# Editing a minibinder against Immunity protein 35

Our target was Immunity protein 35 from Micromonospora, or possibly one domain of it. Its site combined hydrophobic side chains on helices with loops offering backbone hydrogen bonds.

Here is the target sequence: MPVITEREARRAAEAVLQDMSSVPGMPSLAIMNVEERQACWIVYYQSARYIETGSFLDSLVGNGPILVDRQTGRRHQTGTAQPIDYYVAGRHTCALCTAAQP

We began with this 91-residue minibinder: SIGRRLAAYLEEHVPALAALVEGTDVSPEAVRRVLEGFVEDAKGVRNEKDLERVVLKVDDRLRELPGMNDEVDALLVQSILQVVKEFAAAQ

This is the structural model for those sequences.
């Protein structure tokens, strides 16, 4: 049974970030950190400029991480309206969940 | 002080920011009250660390409002930060 590796999770998350960056006015986005959980990878991201400068004025606020299921590779977009454990436990329908994913 | 000038600039934008939630389950009046607290907190901002703390605090307060969801929260916070960036650029 394939288990999604960190590298595969990063690639999946990068595809999501590329789609998000296609919105006019959205800055270039990059992965900051990847955290491993039992059921998923948690992929934290920020504006590429913030990662480069460290300036709060370049940052995003309210950008919840991307979750990548370790068994299936299914991607979930989160937010900050709830604690991270809410999203990790829920794996509920989101815009990414309705798209054809492996 | 820079904080008082920031607060004055933010206060001018409170109606437009609160209006962003029209048509959602979030009350514009509730948002306005939270934003009024943000304006007051902004008066004490002296540096970028203060700014970060105050912006993250207003986001926490917005997330607690009845009817708030990830999409509306993101819209409000991105708009707030844009207003702050415009202020900073004019300095």
């Amino acid at each position: 049974m394939p288990v999604i590796t960190e590298r595969e999770a990063r690639r999946a998350a990068e595809a999501v970030l590329q789609d998000m960056s296609s919105v006019p006015g959205m800055p270039s986005l990059a992965i900051m950190n990847v955290e491993e959980r039992q059921a998923c990878w948690i992929v934290y991201y920020q504006s590429a400029r913030y990662i480069e400068t460290g300036s709060f004025l370049d940052s995003l606020v309210g950008n919840g991480p991307i979750l990548v299921d370790r068994q299936t590779g299914r991607r979930h977009q989160t937010g900050t309206a709830q604690p991270i454990d809410y999203y990790v436990a829920g794996r509920h329908t989101c815009a990414l969940c309705t798209a054809a994913q492996p | 002080s820079i904080g008082r000038r920031l607060a004055a600039y933010l206060e001018e934008h409170v109606p437009a920011l609160a209006a962003l939630v029209e048509g959602t389950d979030v009350s514009p009046e509730a948002v306005r009250r939270v934003l009024e607290g943000f304006v007051e907190d902004a008066k004490g901002v002296r540096n970028e660390k203060d700014l970060e703390r105050v912006v993250l605090k207003v986001d926490d307060r917005l997330r607690e409002l009845p009817g708030m969801n990830d999409e509306v929260d993101a819209l409000l916070v991105q708009s707030i930060l844009q207003v702050v960036k415009e202020f900073a650029a004019a300095q």

The binder's third and fourth helices met the target around Phe56, Leu57 and Val61, and also around Thr80, Ala81 and Tyr87. Every structure and outcome here was computed, and none was measured.

Each design was compared with the parent sequence, meaning the best one up to that point.

## 1. E52I

Let's begin on helix 3, where E52I replaced a glutamate resting against the target's Phe56. Predicted affinity was lower, and no reliable binding pose emerged. Isoleucine may look like a natural partner for an aromatic ring, but this position perhaps needed a flexible, polar side chain.

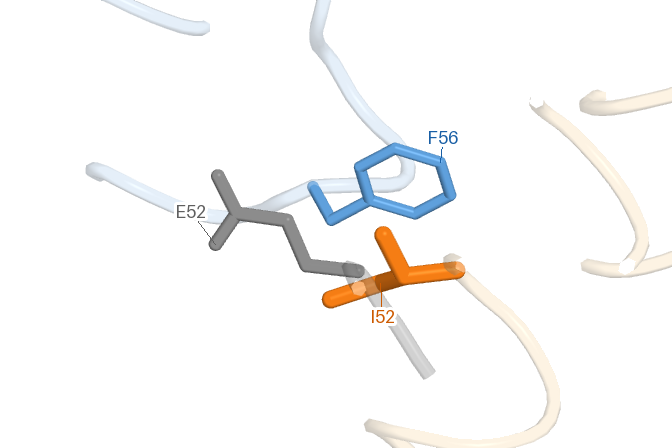
E52I is shown beside the target's Phe56, with the old side chain gray, the new one orange and target residues blue. These views use one predicted model apiece and draw its polar contacts as dashes; a bond that most other predictions lack is treated as absent in the text.

## 2. K85E

On helix 4, the binder's Lys85 leaned on the target's Leu57 and hydrogen-bonded to its backbone. K85E reversed the charge and was predicted to impair binding. The binder's placement became uncertain, possibly because glutamate lacks lysine's reach and positive tip.

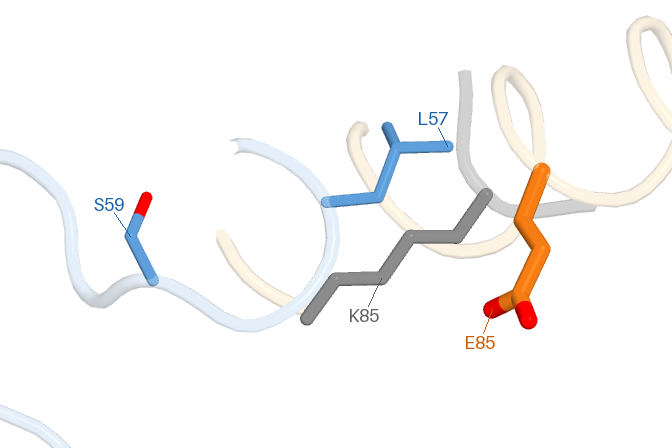
K85E is shown with the target's Leu57 and Ser59.

## 3. K85L

K85L gave the target's Leu57 a hydrophobic neighbour in place of that same lysine. This design was inferior by the score and had no dependable pose. Hydrophobic character alone apparently could not substitute for lysine.

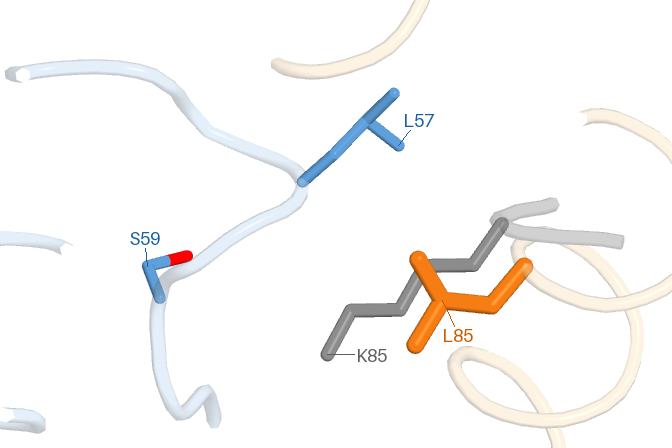
K85L appears near the target's Leu57 and Ser59.

## 4. E48Q

E48Q neutralized a helix 3 glutamate that lay against the target's Ser55 and Phe56, hydrogen-bonding to the serine and to the phenylalanine's backbone. The edit was predicted to be deleterious, leaving the complex poorly defined. In this background, the charge may have helped secure those bonds.

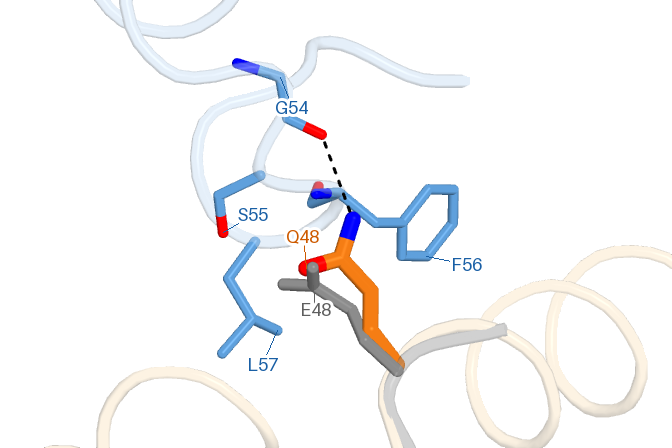
E48Q is drawn with the target's Gly54, Ser55, Phe56 and Leu57.

## 5. D73L

The binder's Asp73, on helix 4, hydrogen-bonded to the target's Thr80, and D73L exchanged it for a nonpolar residue of similar size. Predicted affinity was far higher. The leucine settled against the target's Ala81, suggesting that this spot suited hydrophobic contact better than a charge, which is costly to shield from water. This design became the parent sequence.

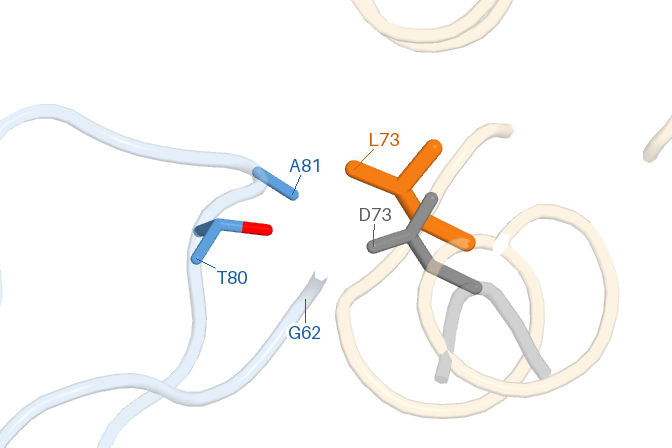
D73L is shown among the target's Gly62, Thr80 and Ala81.

## 6. R63Y

On helix 3, the binder's Arg63 hydrogen-bonded to the target's Thr80 backbone and touched Ala81. With R63Y, the design was predicted to bind far more weakly, and no convincing pose remained. A rigid ring probably could not reproduce arginine's flexible approach to the loop.

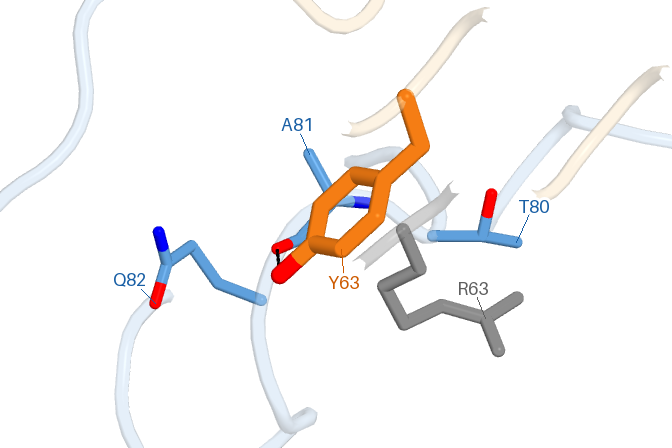
R63Y appears beside the target's Thr80, Ala81 and Gln82.

## 7. V77E

V77E introduced a charge on helix 4, where valine had contacted the target's Val61. The edit was predicted to be neutral. Glutamate kept that contact and hydrogen-bonded to the target's Gly62 backbone, while the binder's Gln78 also reached Val61. The cost of partly burying a charge may have cancelled these gains, and valine stayed.

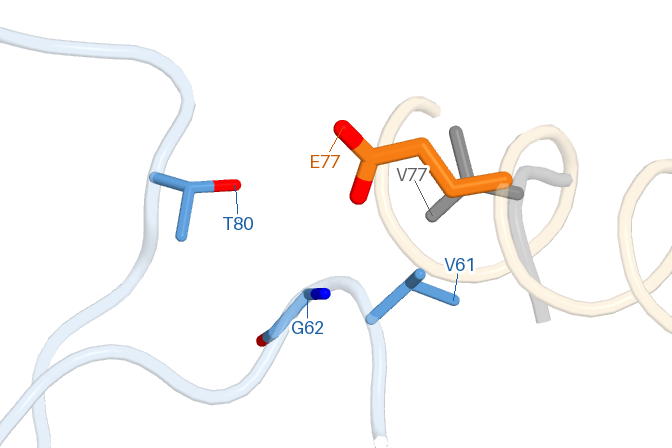
V77E is drawn with the target's Val61, Gly62 and Thr80.

## 8. E48N

E48N put a short amide where the binder's Glu48 had bonded to the target's Ser55 and Phe56. Predicted affinity was essentially unchanged, and the edit was not kept. Asparagine only grazed those residues and Leu57, while the binder's Gln78 gained contact with the target's Val61. Why did this differ from E48Q? Perhaps D73L had made the glutamate's bonds dispensable, although the two amides were never compared in one background.

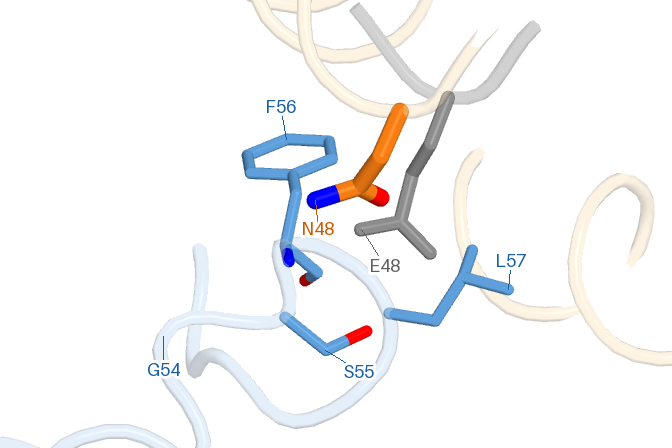
E48N appears with the target's Gly54, Ser55, Phe56 and Leu57.

## 9. R63S

R63S shortened the binder side chain that reached the target's Thr80 backbone and Ala81. The design was inferior by the score. Serine scarcely reached either residue, and the binder's Glu48 lost its packing against the target's Phe56. The binder's Leu51, Gln78 and Lys85 gained contacts with the target's Phe56, Val61 and Leu57, respectively, but these apparently could not replace arginine's hydrogen bond.

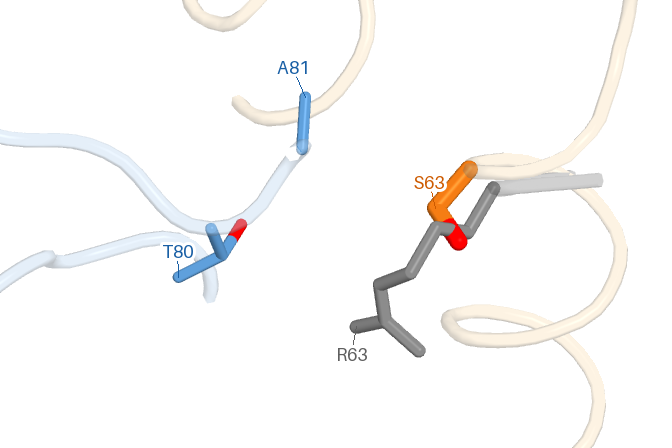
R63S is shown beside the target's Thr80 and Ala81.

## 10. E52L

E52L placed leucine where the binder's Glu52 met the target's Phe56. It was predicted to impair binding severely, and the binder could not be placed reliably. Like isoleucine before it, leucine removed a charged tip that may have favored the working orientation.

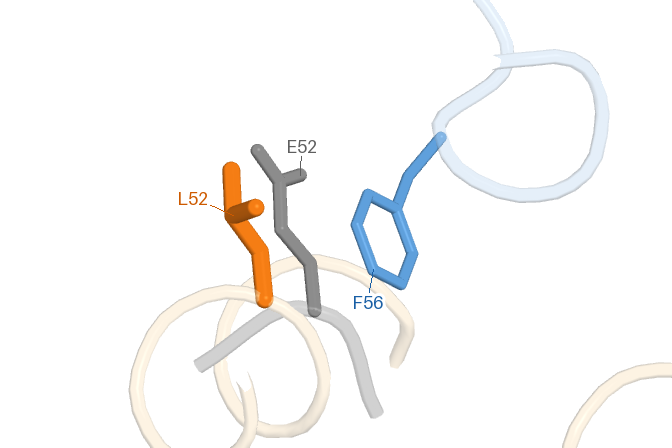
E52L is drawn next to the target's Phe56.

## 11. E52K

E52K reversed the charge of that same glutamate beside the target's Phe56. By the score, this design was about level with the parent sequence, which was retained. Lysine still lay against the ring. The position therefore seemed to need a long side chain with a charged end, of either sign.

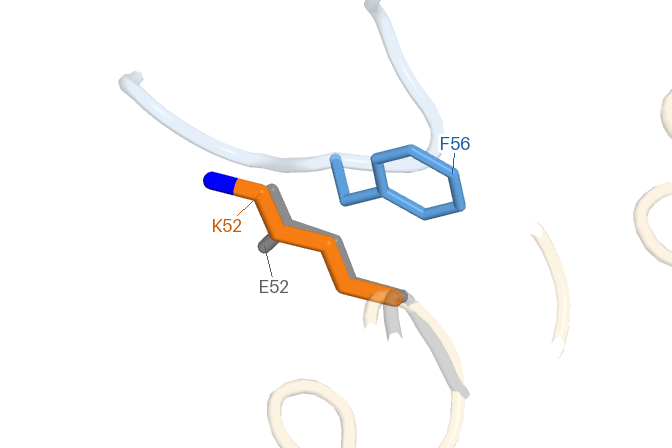
E52K appears alongside the target's Phe56.

## 12. R63W

R63W substituted tryptophan for the arginine contacting the target's Thr80 and Ala81. Predicted affinity was much lower, with no trustworthy pose. Since small and aromatic replacements had all lost ground, arginine's combination of reach and hydrogen bonding probably mattered, with bulky rings adding a further penalty.

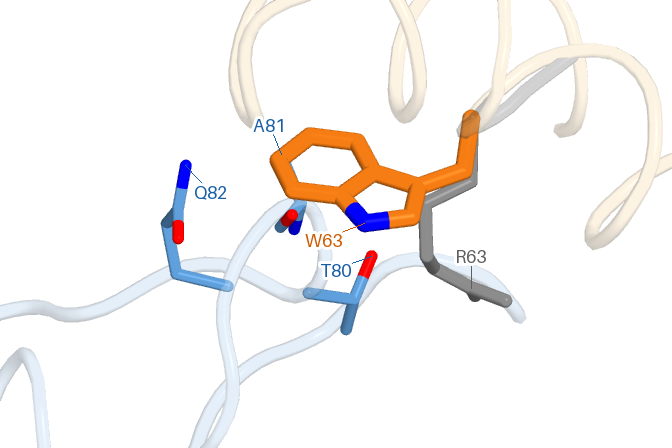
R63W is laid onto the parent sequence's pose, near the target's Thr80, Ala81 and Gln82.

## 13. K85N

In the parent sequence, the binder's Lys85 now only brushed the target's Leu57. K85N, which put a short amide there, was predicted to be strongly deleterious. Yet asparagine formed a hydrogen bond to the Leu57 backbone, so the contacts did not explain this result.

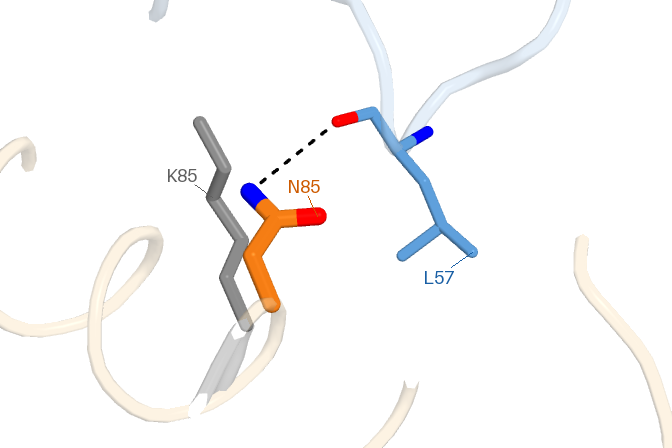
K85N is shown with the target's Leu57.

## 14. D70L

Now consider the binder's Asp70, on helix 4. It nestled against the target's Gly79 and Tyr87, hydrogen-bonding to that tyrosine and to the backbone of Thr80 and Ala81. The D70L design was predicted to bind much more weakly and lacked a clear pose. Leucine's side chain cannot accept hydrogen bonds, so the edit likely dismantled this network.

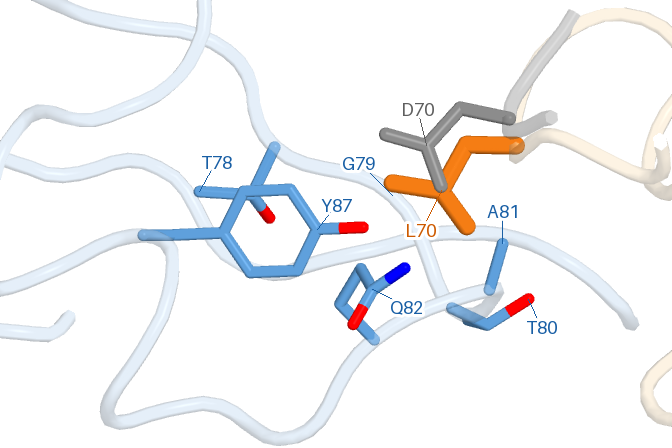
D70L is overlaid on the parent sequence's pose, with the target's Gly79, Thr80, Ala81 and Tyr87.

## 15. L81I

The binder's Leu81, on helix 4, touched the target's Phe56 and Val61. L81I moved the side chain's branch closer to the backbone, and the design was far inferior by the score. Isoleucine retained Phe56 but lost Val61, suggesting that spanning this hydrophobic patch depended on shape.

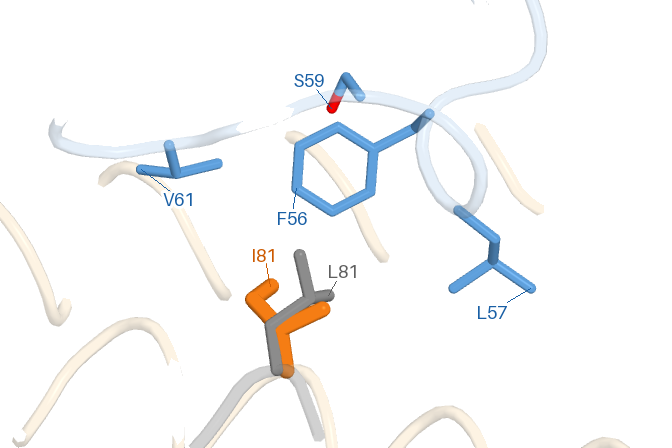
L81I is drawn among the target's Phe56, Leu57, Ser59 and Val61.

## 16. L73W

L73W enlarged the binder residue lying against the target's Ala81. Predicted affinity was sharply lower, and the binding arrangement became uncertain. The space beside this loop probably accommodated leucine but was too tight for a double ring.

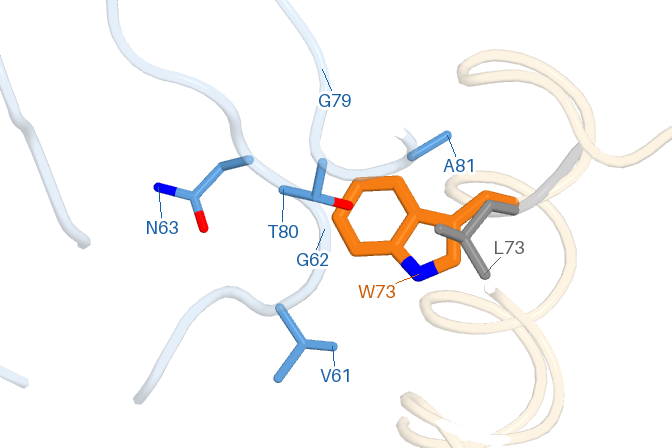
L73W is placed on the parent sequence's pose, near the target's Val61, Gly62, Thr80 and Ala81.

## 17. L81F

L81F put an aromatic ring where the binder's leucine contacted the target's Phe56 and Val61. This edit was predicted to improve binding. Phenylalanine kept both partners and added the target's Leu57, while the binder's Gln78 came against Val61. Broader coverage of the patch was the likely reason, consistent with isoleucine's narrower coverage. This design became the parent sequence.

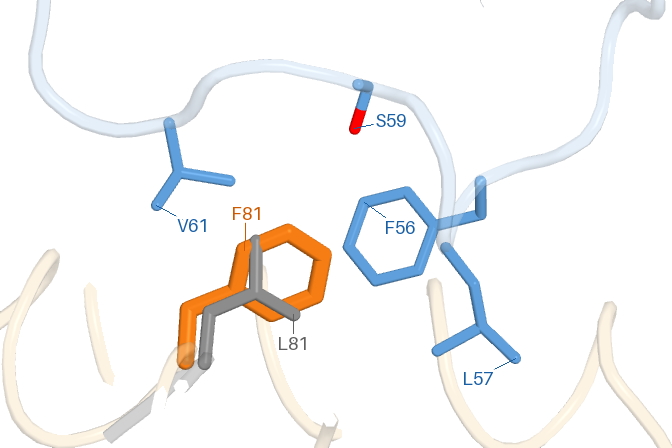
L81F appears among the target's Phe56, Leu57, Ser59 and Val61.

## 18. D70W

D70W replaced the aspartate bonded to the target's Thr80, Ala81 and Tyr87. It was predicted to be highly deleterious, and no credible pose was found. As with leucine, losing the compact hydrogen-bond acceptor was the probable cause, perhaps compounded by crowding.

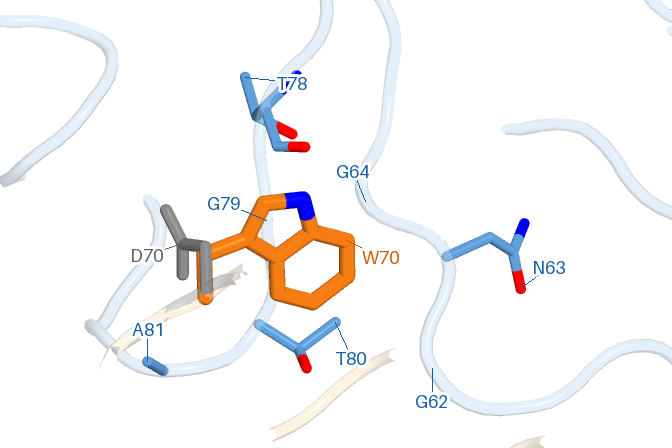
D70W is laid onto the parent sequence's pose, beside the target's Gly79, Thr80 and Ala81.

## What this target wants from a binder

The best design carried D73L+L81F. It was far superior to the start by the score, with a confidently predicted interface.

Its sequence was: SIGRRLAAYLEEHVPALAALVEGTDVSPEAVRRVLEGFVEDAKGVRNEKDLERVVLKVDDRLRELPGMNDEVLALLVQSIFQVVKEFAAAQ

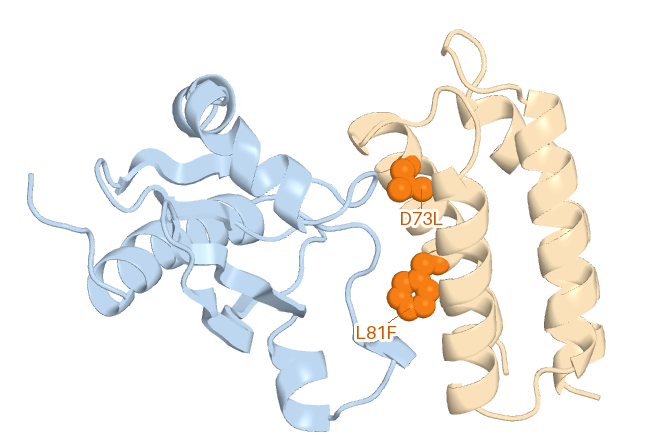
The whole final complex is shown with the target pale blue, the binder pale orange and the side chains changed by D73L+L81F as orange spheres.

So what should you take away? The predictions favored hydrophobic side chains sized to their surroundings: phenylalanine at binder position 81, spanning the target's Phe56, Leu57 and Val61, and leucine at 73, against the target's Thr80 and Ala81. The binder's Leu51, Val55, Val77, Gln78 and Ala88 completed the packing around the hydrophobic patch.

They also favored keeping the binder's Asp70 and Arg63 as hydrogen-bond partners for the target's loop backbone, along with lysine at 85 and a long, charged residue at 52. With Leu73 in place, binder positions 48 and 77 tolerated asparagine and glutamate, respectively, without gain.

They disfavored aromatic rings at binder positions 63, 70 and 73, aliphatic replacements at 52, 70 and 85, and isoleucine at 81. And an added hydrogen bond, by itself, was no guarantee of higher predicted affinity.